# Substitutions in a minibinder against an ascorbate-specific PTS EIIA component

The target is the ascorbate-specific PTS system EIIA component from Erysipelotrichia bacterium.

Target sequence: MENINIKNIKMNQTAKDWQQALTITCNVLVDSGSITSEYTQACIDSVLEYGPYIVLSPGFALAHSRPSEAVIKSDMSLVVFDNDIIFGSDNDPVRVIICLACTDHHQHVERLSKIGEKMFEDEHLIEKIIQCKTLEDISVLING

Starting binder: MTPDEALKKFLKGKDPRKRLLFNFLLIFFQTDGIDPDEGEKFFLRFLRKSAKSRGEKAPSSKELNEEQYEEFIEFLELVEELYKKKKKQ

Computed backbone of the complex, before any changes:
């Protein structure tokens, strides 16, 4: 089972700031019909309220919010940026952002755990993703 | 020290793999709620996966050992304090 559908993986994106980076990443799921823009804003609002806790390791942020009606179906996106994204975290700069959207807490726990397991299996996973030249290579790393 | 500073100090005191583990646990608490029992299950799940990925002996029980539990509780208290401060603002 794929963790992130390759149609929801983008690369070679640029963003002027972290708010735009989150918008680009989450809007992959808006465009696919999995979430509404209210979920994107909820993710941004969480960072504004609580600080950049979503930057989990060097180079990597996980955009997420609580399950809500703004999530139409559970889904994930992944975007690789060509420029450094600064959140104000000790783990800055960020180049890889995943948006995680779930319809319920059970799905949230399961999907969050799957992402974590991938990162624990390969401590250099984020660096490898940044170096990928194709979407297929990224898909093999995150889904394999 | 502020709750934010205390949490950063706690995390900086951990090796990189433990920092990643606690960062995932933080997301769990902020999204799914600060429930000690569910948090402990989530924490143990990652400890087992981390041990297996390194070829180490996985925790044999469904419970944290004393050292792991004390560490988990210390983190839980830091998150509770941070969350309480943010709610009052």
């Amino acid at each position: 089972m794929e963790n992130i559908n390759i149609k929801n993986i983008k690369m070679n994106q640029t963003a002027k700031d972290w708010q735009q980076a989150l918008t680009i990443t989450c809007n992959v799921l808006v465009d696919s019909g999995s979430i509404t823009s209210e979920y994107t804003q909820a993710c941004i609002d969480s960072v504004l309220e609580y600080g950049p806790y979503i930057v989990l390791s060097p180079g990597f942020a996980l955009a997420h919010s609580r399950p809500s009606e703004a999530v139409i179906k559970s889904d994930m996106s992944l975007v690789v940026f060509d420029n450094d994204i600064i959140f104000g975290s000790d783990n800055d700069p960020v180049r890889v952002i995943i948006c995680l959207a779930c319809t319920d807490h059970h799905q949230h726990v399961e999907r969050l755990s799957k992402i974590g397991e991938k990162m624990f299996e390969d401590e250099h996973l984020i660096e490898k993703i940044i170096q990928c030249k194709t979407l297929e290579d990224i898909s093999v790393l995150i889904n394999g | 020290m502020t709750p934010d500073e205390a949490l950063k100090k706690f995390l900086k005191g951990k090796d990189p793999r433990k920092r990643l583990l606690f960062n995932f646990l933080l997301i769990f608490f902020q999204t799914d709620g600060i429930d000690p029992d569910e948090g402990e299950k989530f924490f143990l799940r990652f400890l087992r996966k981390s041990a297996k990925s390194r070829g180490e002996k996985a925790p044999s029980s469904k419970e944290l050992n004393e050292e792991q539990y004390e560490e988990f509780i210390e983190f839980l208290e830091l998150v509770e304090e941070l969350y309480k401060k943010k709610k009052k603002q």

All structures and binding outcomes here are computed predictions, not measurements.

## K12S/D32E/K86T

Does K12S/D32E/K86T enhance binding over the starting design? No, predicted binding falls sharply, and the start remains the running best.

Originally, binder loop residue K12 forms a salt bridge with target D90, and binder K86 (helix 4) rests on target Y50. Binder D32 (helix 2) hydrogen-bonds to target H105 and H108. Serine removes a charge and glutamate lengthens the acid's reach, but the variant cannot be placed reliably, so the cause stays open.

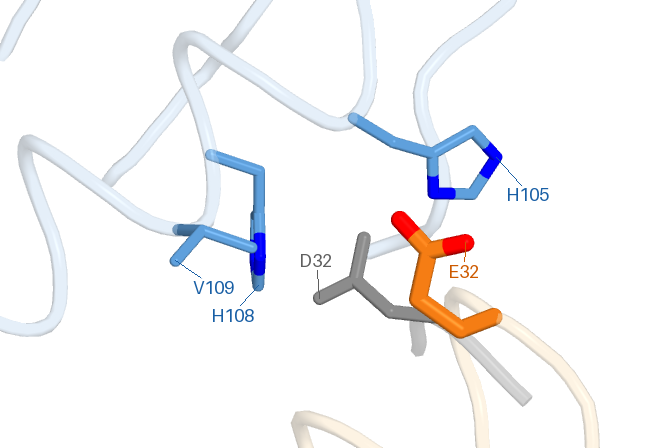
D32E, laid onto the earlier pose, near target H105, H108 and V109, with the old side chain gray, the new one orange and target residues blue. Here and below, any dashes link polar atoms that lie close in one sampled model; the description keeps to bonds found in a majority of the models.

## I27N/T31V

What impact does I27N/T31V have on binding strength? Predicted strength increases, making this the running best.

In binder helix 2, I27 lies against target Y53, L56, L62, H64 and L112. Asparagine gives up L62 and L112 but hydrogen-bonds to H64 and the Y53 backbone. Binder V31 loses threonine's hydrogen bond to target H64, yet nestles against H64, S65, R66 and H108, and its backbone bonds to R66. Together, the substitutions may put the polar group where it finds more partners.

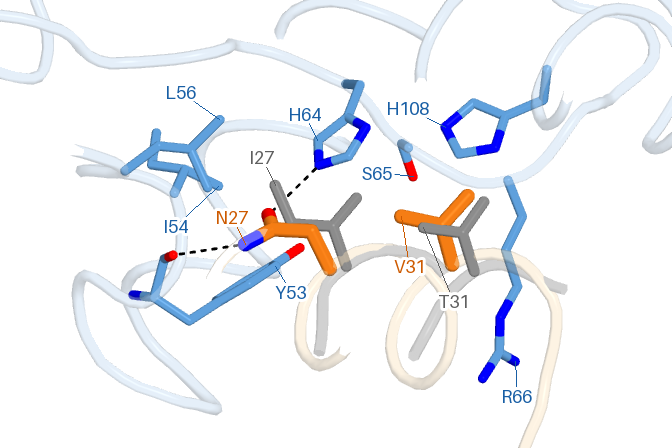
I27N/T31V beside target Y53, L56, H64, R66 and H108.

## K8Y/R45V

With K8Y/R45V, is binding tightened or loosened? Greatly loosened, the prediction suggests, so neither substitution is kept.

Binder K8 (helix 1) only grazes target D90, whereas binder R45 (helix 3) forms a salt bridge with target E110 and a hydrogen bond with S113. Valine can do neither, a plausible cost, although no dependable complex emerges to confirm it.

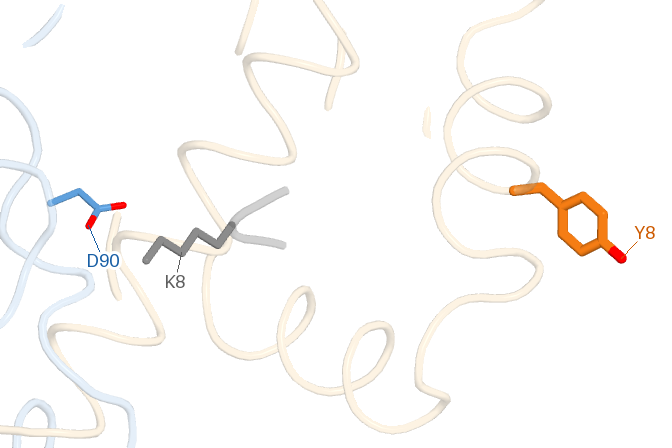
K8Y, laid onto the earlier pose, near target D90.

## R17F/V31H/D32H

How does R17F/V31H/D32H alter recognition of the target? Predicted recognition becomes far worse, and the running best stands.

In binder helix 2, R17 merely brushes target F120, while V31 and D32 both meet target H108. Two new histidines might crowd this histidine-rich patch, and the acid is lost too. With the variant's position uncertain, these remain guesses.

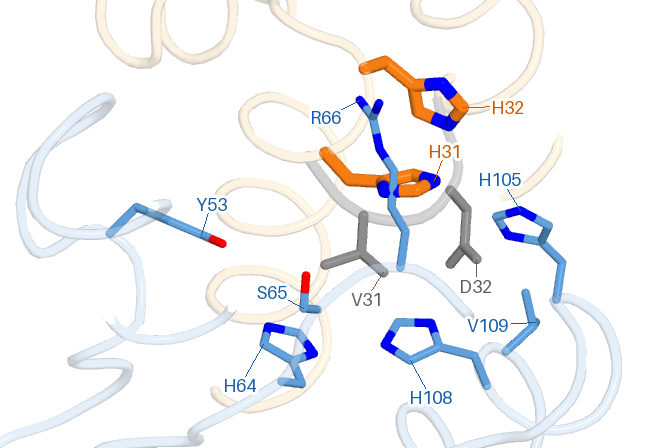
V31H/D32H, laid onto the earlier pose, near target H64, R66, H105 and H108.

## L21Y/V31H/R45P

Can L21Y/V31H/R45P be regarded as beneficial? No, it is predicted to be highly detrimental and is dropped.

Binder L21 (helix 2) has only a glancing contact with target F120. Histidine again enlarges binder position 31, and proline removes the arginine that engages target E110 and S113, possibly also distorting helix 3. No trustworthy arrangement is found that could separate these effects.

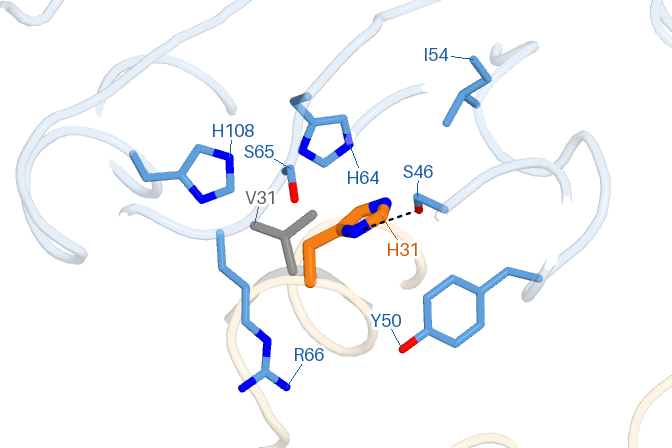
V31H near target H64, S65, R66 and H108.

## P3V/F28M/K87L

Does P3V/F28M/K87L raise, lower or preserve binding? It raises predicted binding and becomes the running best.

Binder P3 (helix 1) has no lasting contact. Valine leans on target Y50 and Y53 and makes a backbone-to-backbone hydrogen bond with Y50, perhaps helped by the amide hydrogen that proline lacks. Flexible methionine at binder position 28 (helix 2) reaches target L112 as well as V109. Binder position 87 (helix 4) stays off the interface. Either new grip could explain the gain.

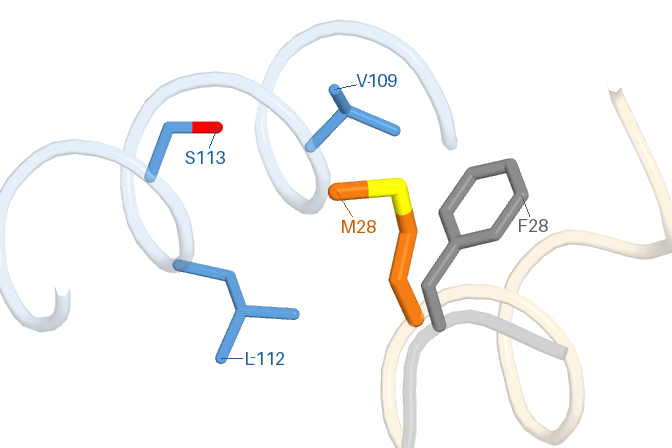
F28M against target V109, L112 and S113.

## N23V/F42A

Does N23V/F42A enhance binding? No, it reduces predicted binding and is set aside.

Binder V23 (helix 2) still touches target L56 but loses asparagine's hydrogen bond to that residue's backbone. Shrinking binder F42 (helix 3) to alanine forfeits its packing on target S113 and F120. Binder R17 also lets go of the target's F120 backbone and E123. Either substitution could be responsible.

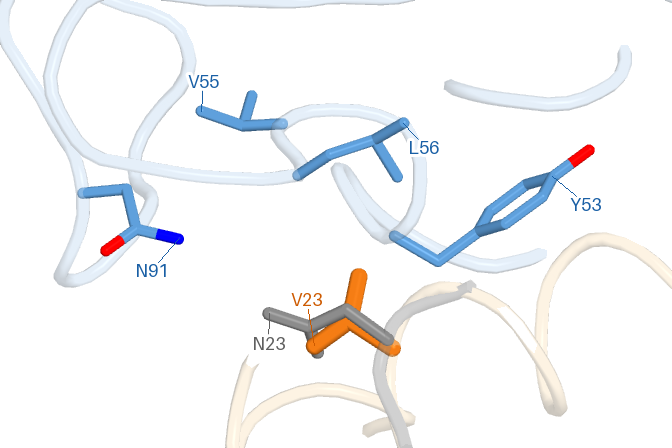
N23V near target V55, L56 and N91.

## R17Q/V31I/D32Y

What does R17Q/V31I/D32Y do to binding strength? Predicted strength decreases steeply, leaving the running best unchanged.

Binder Q17 keeps the hydrogen bond to the target's F120 backbone but loses arginine's salt bridge with E123. Binder I31 touches the same residues as valine. Binder Y32 lies against target H105 and V109 without aspartate's hydrogen bonds to H105 and H108. The lost polar pairings seem the likeliest explanation.

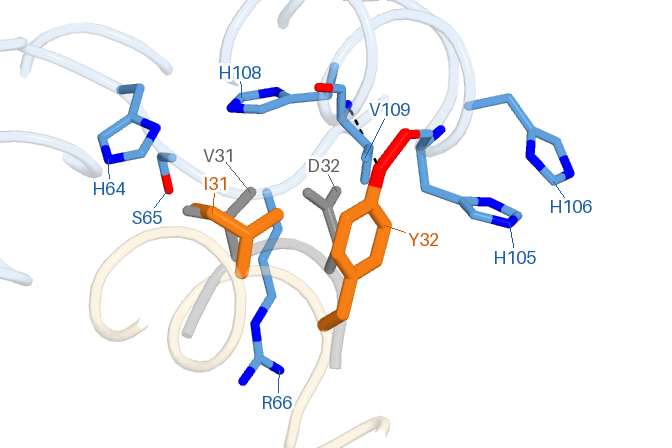
V31I/D32Y near target H64, R66, H105, H108 and V109.

## D4E/F24Y/M28W

Is binding tightened or loosened with D4E/F24Y/M28W? Much loosened, by the look of the prediction, so the design is discarded.

Binder D4 (helix 1) fits along target Y50 to Y53, hydrogen-bonding to their backbone. Binder F24 (helix 2) sits among target L56, L112, I115, G116 and M119, and binder M28 shares L112. A hydroxyl and a bulky tryptophan may suit this nonpolar surface poorly, though the variant's placement is too doubtful to tell.

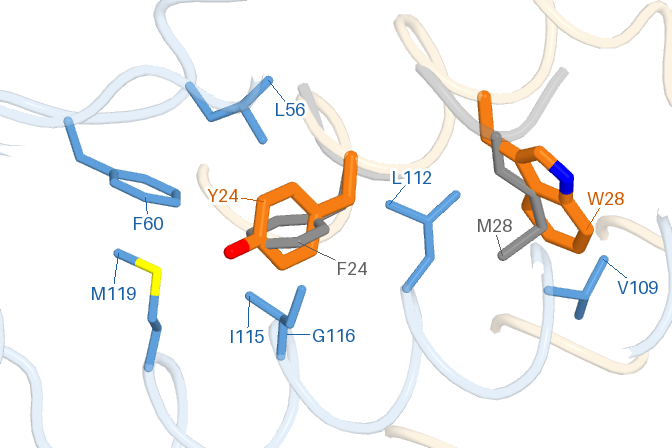
F24Y/M28W near target L56, V109, L112, I115 and M119.

## N23A/S53G

How does N23A/S53G alter recognition? Predicted recognition improves, and this design becomes the running best.

Binder A23 stays against target L56 without asparagine's hydrogen bond. Binder S53 (helix 3) rests on target E121, which glycine only skims. Nearby, binder F42 trades target F120 for V109, and binder F46 gains target S113 and E117. The substituted residues' own contacts do not explain the gain, but helix 3 may settle better. The hydrogen bond at position 23 appears dispensable, so the N23V/F42A loss more likely reflects the missing ring or valine's branching.

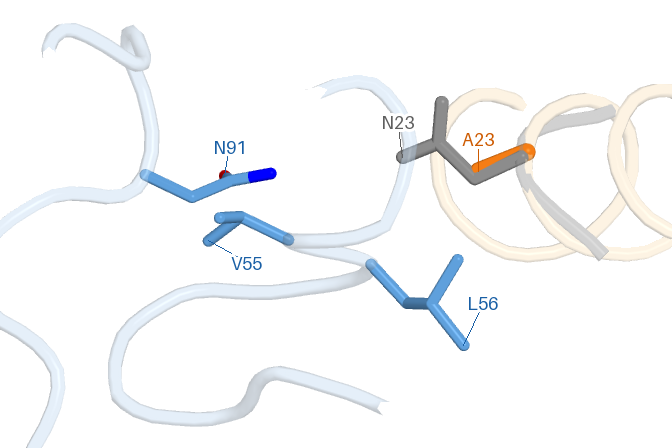
N23A near target V55, L56 and N91.

## Q30V/D32A

Can Q30V/D32A be considered beneficial? No, it is predicted to be detrimental and is not carried forward.

In binder helix 2, V30 gives up glutamine's contact with target Y53, while its backbone bonds to target R66. Binder A32 offers a backbone hydrogen bond to target H105 in place of aspartate's bonds to both histidines. Binder T2 and D4 also lose contacts with target Y50. Backbone bonds apparently do not make up for these losses.

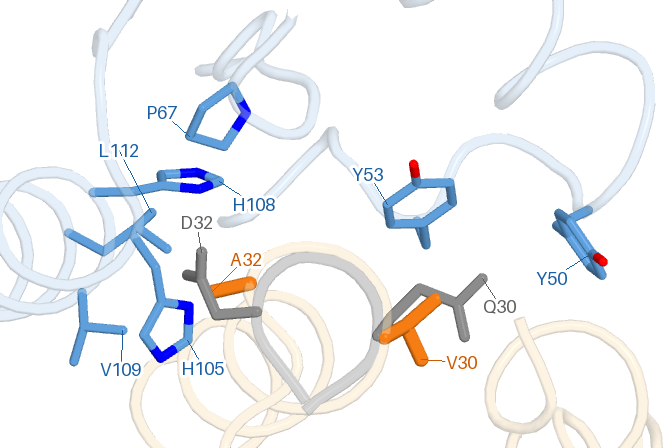
Q30V/D32A near target Y53, H105, H108 and V109.

## D4R/R19K/K86L

Does D4R/R19K/K86L raise, lower or preserve binding? It lowers predicted binding drastically and is not kept.

Binder R19 (helix 2) makes no regular contact, and leucine removes binder K86's positive charge near target R66, which ought to be harmless. Suspicion falls on the long arginine replacing binder D4 against target Y50 to Y53, but no convincing pose is available to check.

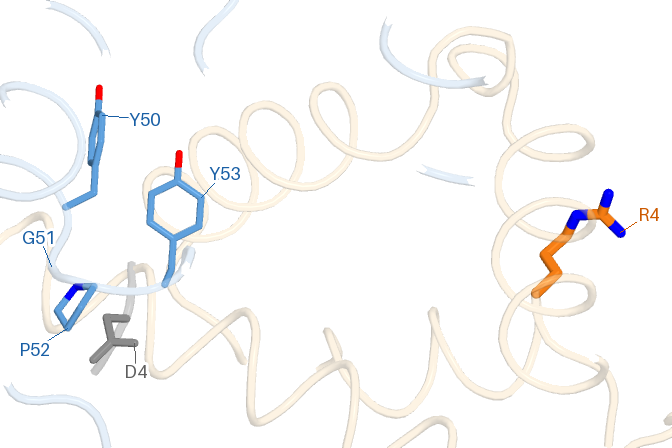
D4R, laid onto the earlier pose, near target Y50, G51, P52 and Y53.

## D4R/F46A/K86L

Does D4R/F46A/K86L enhance binding? No, predicted binding is far weaker, and the running best holds.

Besides repeating two substitutions, this design removes the ring of binder F46 (helix 3), which covers target S113, G116, E117 and F120. Alanine could hardly span that surface, although the variant's own contacts cannot be established.

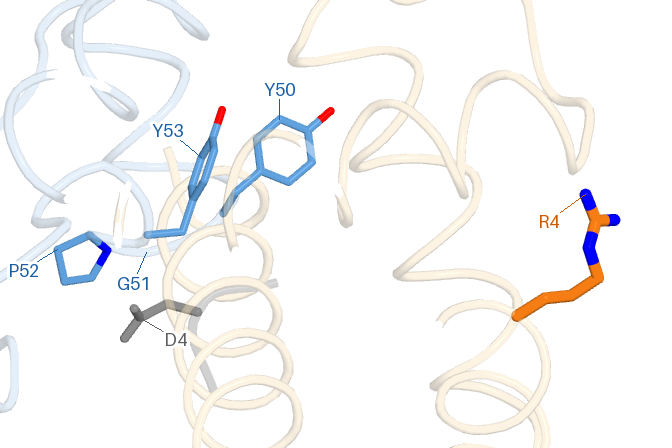
D4R, laid onto the earlier pose, beside target Y50 to Y53.

## D4R/D32A

What impact does D4R/D32A have on binding strength? Predicted strength decreases greatly, so the pair is dropped.

Binder R4 only brushes target E49, Y50 and G51, with none of aspartate's hydrogen bonds, and binder T2 and V3 lose contacts too. Binder A32 again has only a backbone bond to target H105. The fall exceeds that of Q30V/D32A, suggesting that arginine unseats the binder's N-terminus.

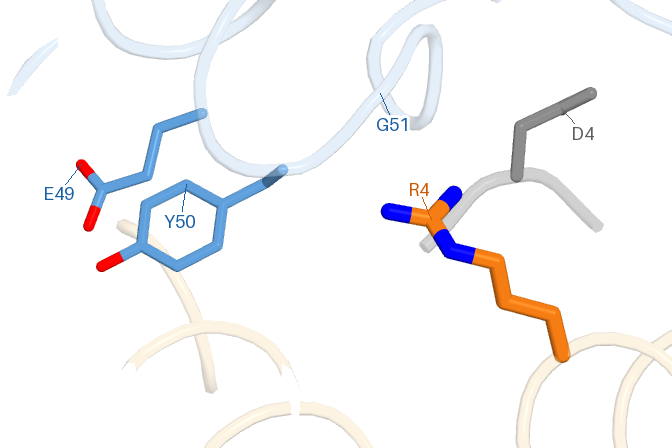
D4R near target E49, Y50 and G51, with the old binder laid onto the new pose.

## R17K/R45P

With R17K/R45P, is binding tightened or loosened? Severely loosened, according to the prediction, and the running best stays.

Binder K17 still touches target F120 but, despite its charge, loses arginine's backbone hydrogen bond there and its salt bridge with E123. Binder P45 abandons the salt bridges to target E110 and E117 and the hydrogen bond to S113. Both losses probably matter, in unknown proportion.

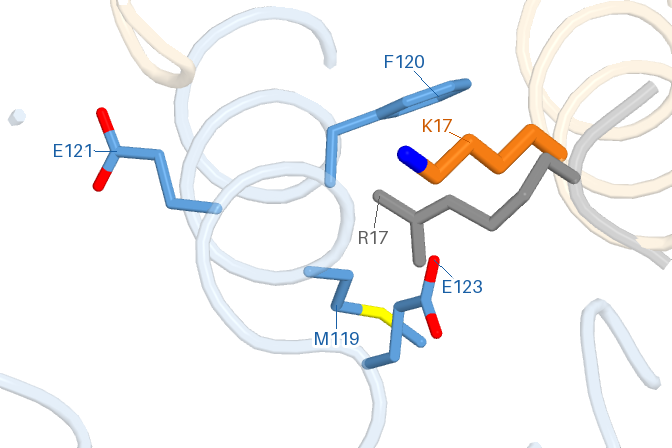
R17K near target M119, F120, E121 and E123.

## D4R/F46A

How does D4R/F46A alter recognition? Predicted recognition worsens dramatically, and the design is set aside.

The binder loses both the aspartate fitted against target Y50 to Y53 and the ring over target G116 and F120, and finds no credible pose. K86L is thus not needed for a large loss, but the two remaining substitutions cannot be told apart.

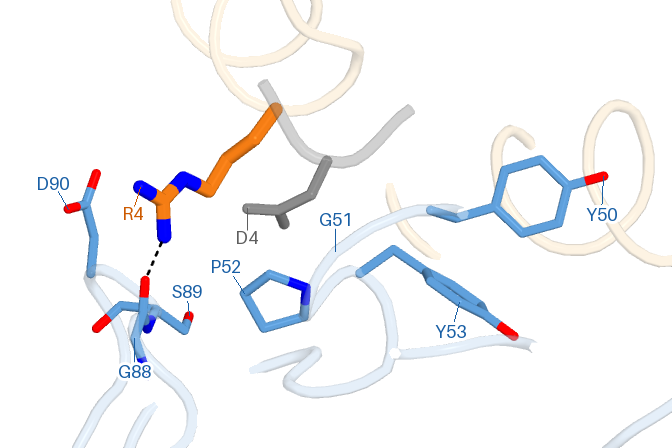
D4R near target Y50 to Y53 and D90.

## What the predictions favor

The best design carries P3V/N23A/I27N/F28M/T31V/S53G/K87L. It is predicted to bind far better than the start, with a confidently modelled interface.

Final binder: MTVDEALKKFLKGKDPRKRLLFAFLLNMFQVDGIDPDEGEKFFLRFLRKSAKGRGEKAPSSKELNEEQYEEFIEFLELVEELYKKKLKQ

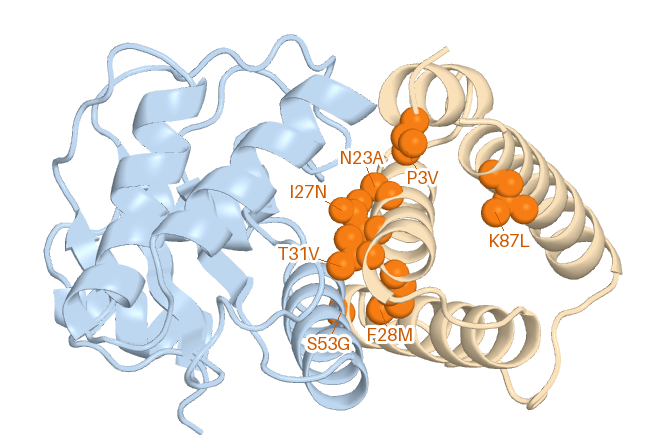
The final complex, with the target pale blue, the binder pale orange and side chains that differ from the start as orange spheres.

Because substitutions always come in groups, each preference is an inference. The predictions favor a nonpolar center: binder L20, F24 and M28 over the target surface formed by L56, V109, L112 and M119, with aromatic F42 and F46 alongside and small A23 at the edge.

Around it, they favor well-matched polar groups. Binder N27 bonds to target Y53 and H64, next to compact V31, and binder D32 pairs with target H105 and H108. Binder V3 and D4 hold the target's Y50 to Y53 stretch. Arginines at binder positions 17 and 45 meet the target's acids, E123 for the first and E110 and E117 for the second.

The changes to avoid are those that recur in or plausibly explain the weaker predictions: arginine at binder position 4, histidine at 31, proline at 45, added bulk at 24 and 28 together, alanine at 42 or 46, and replacement of R17, D32 or R45.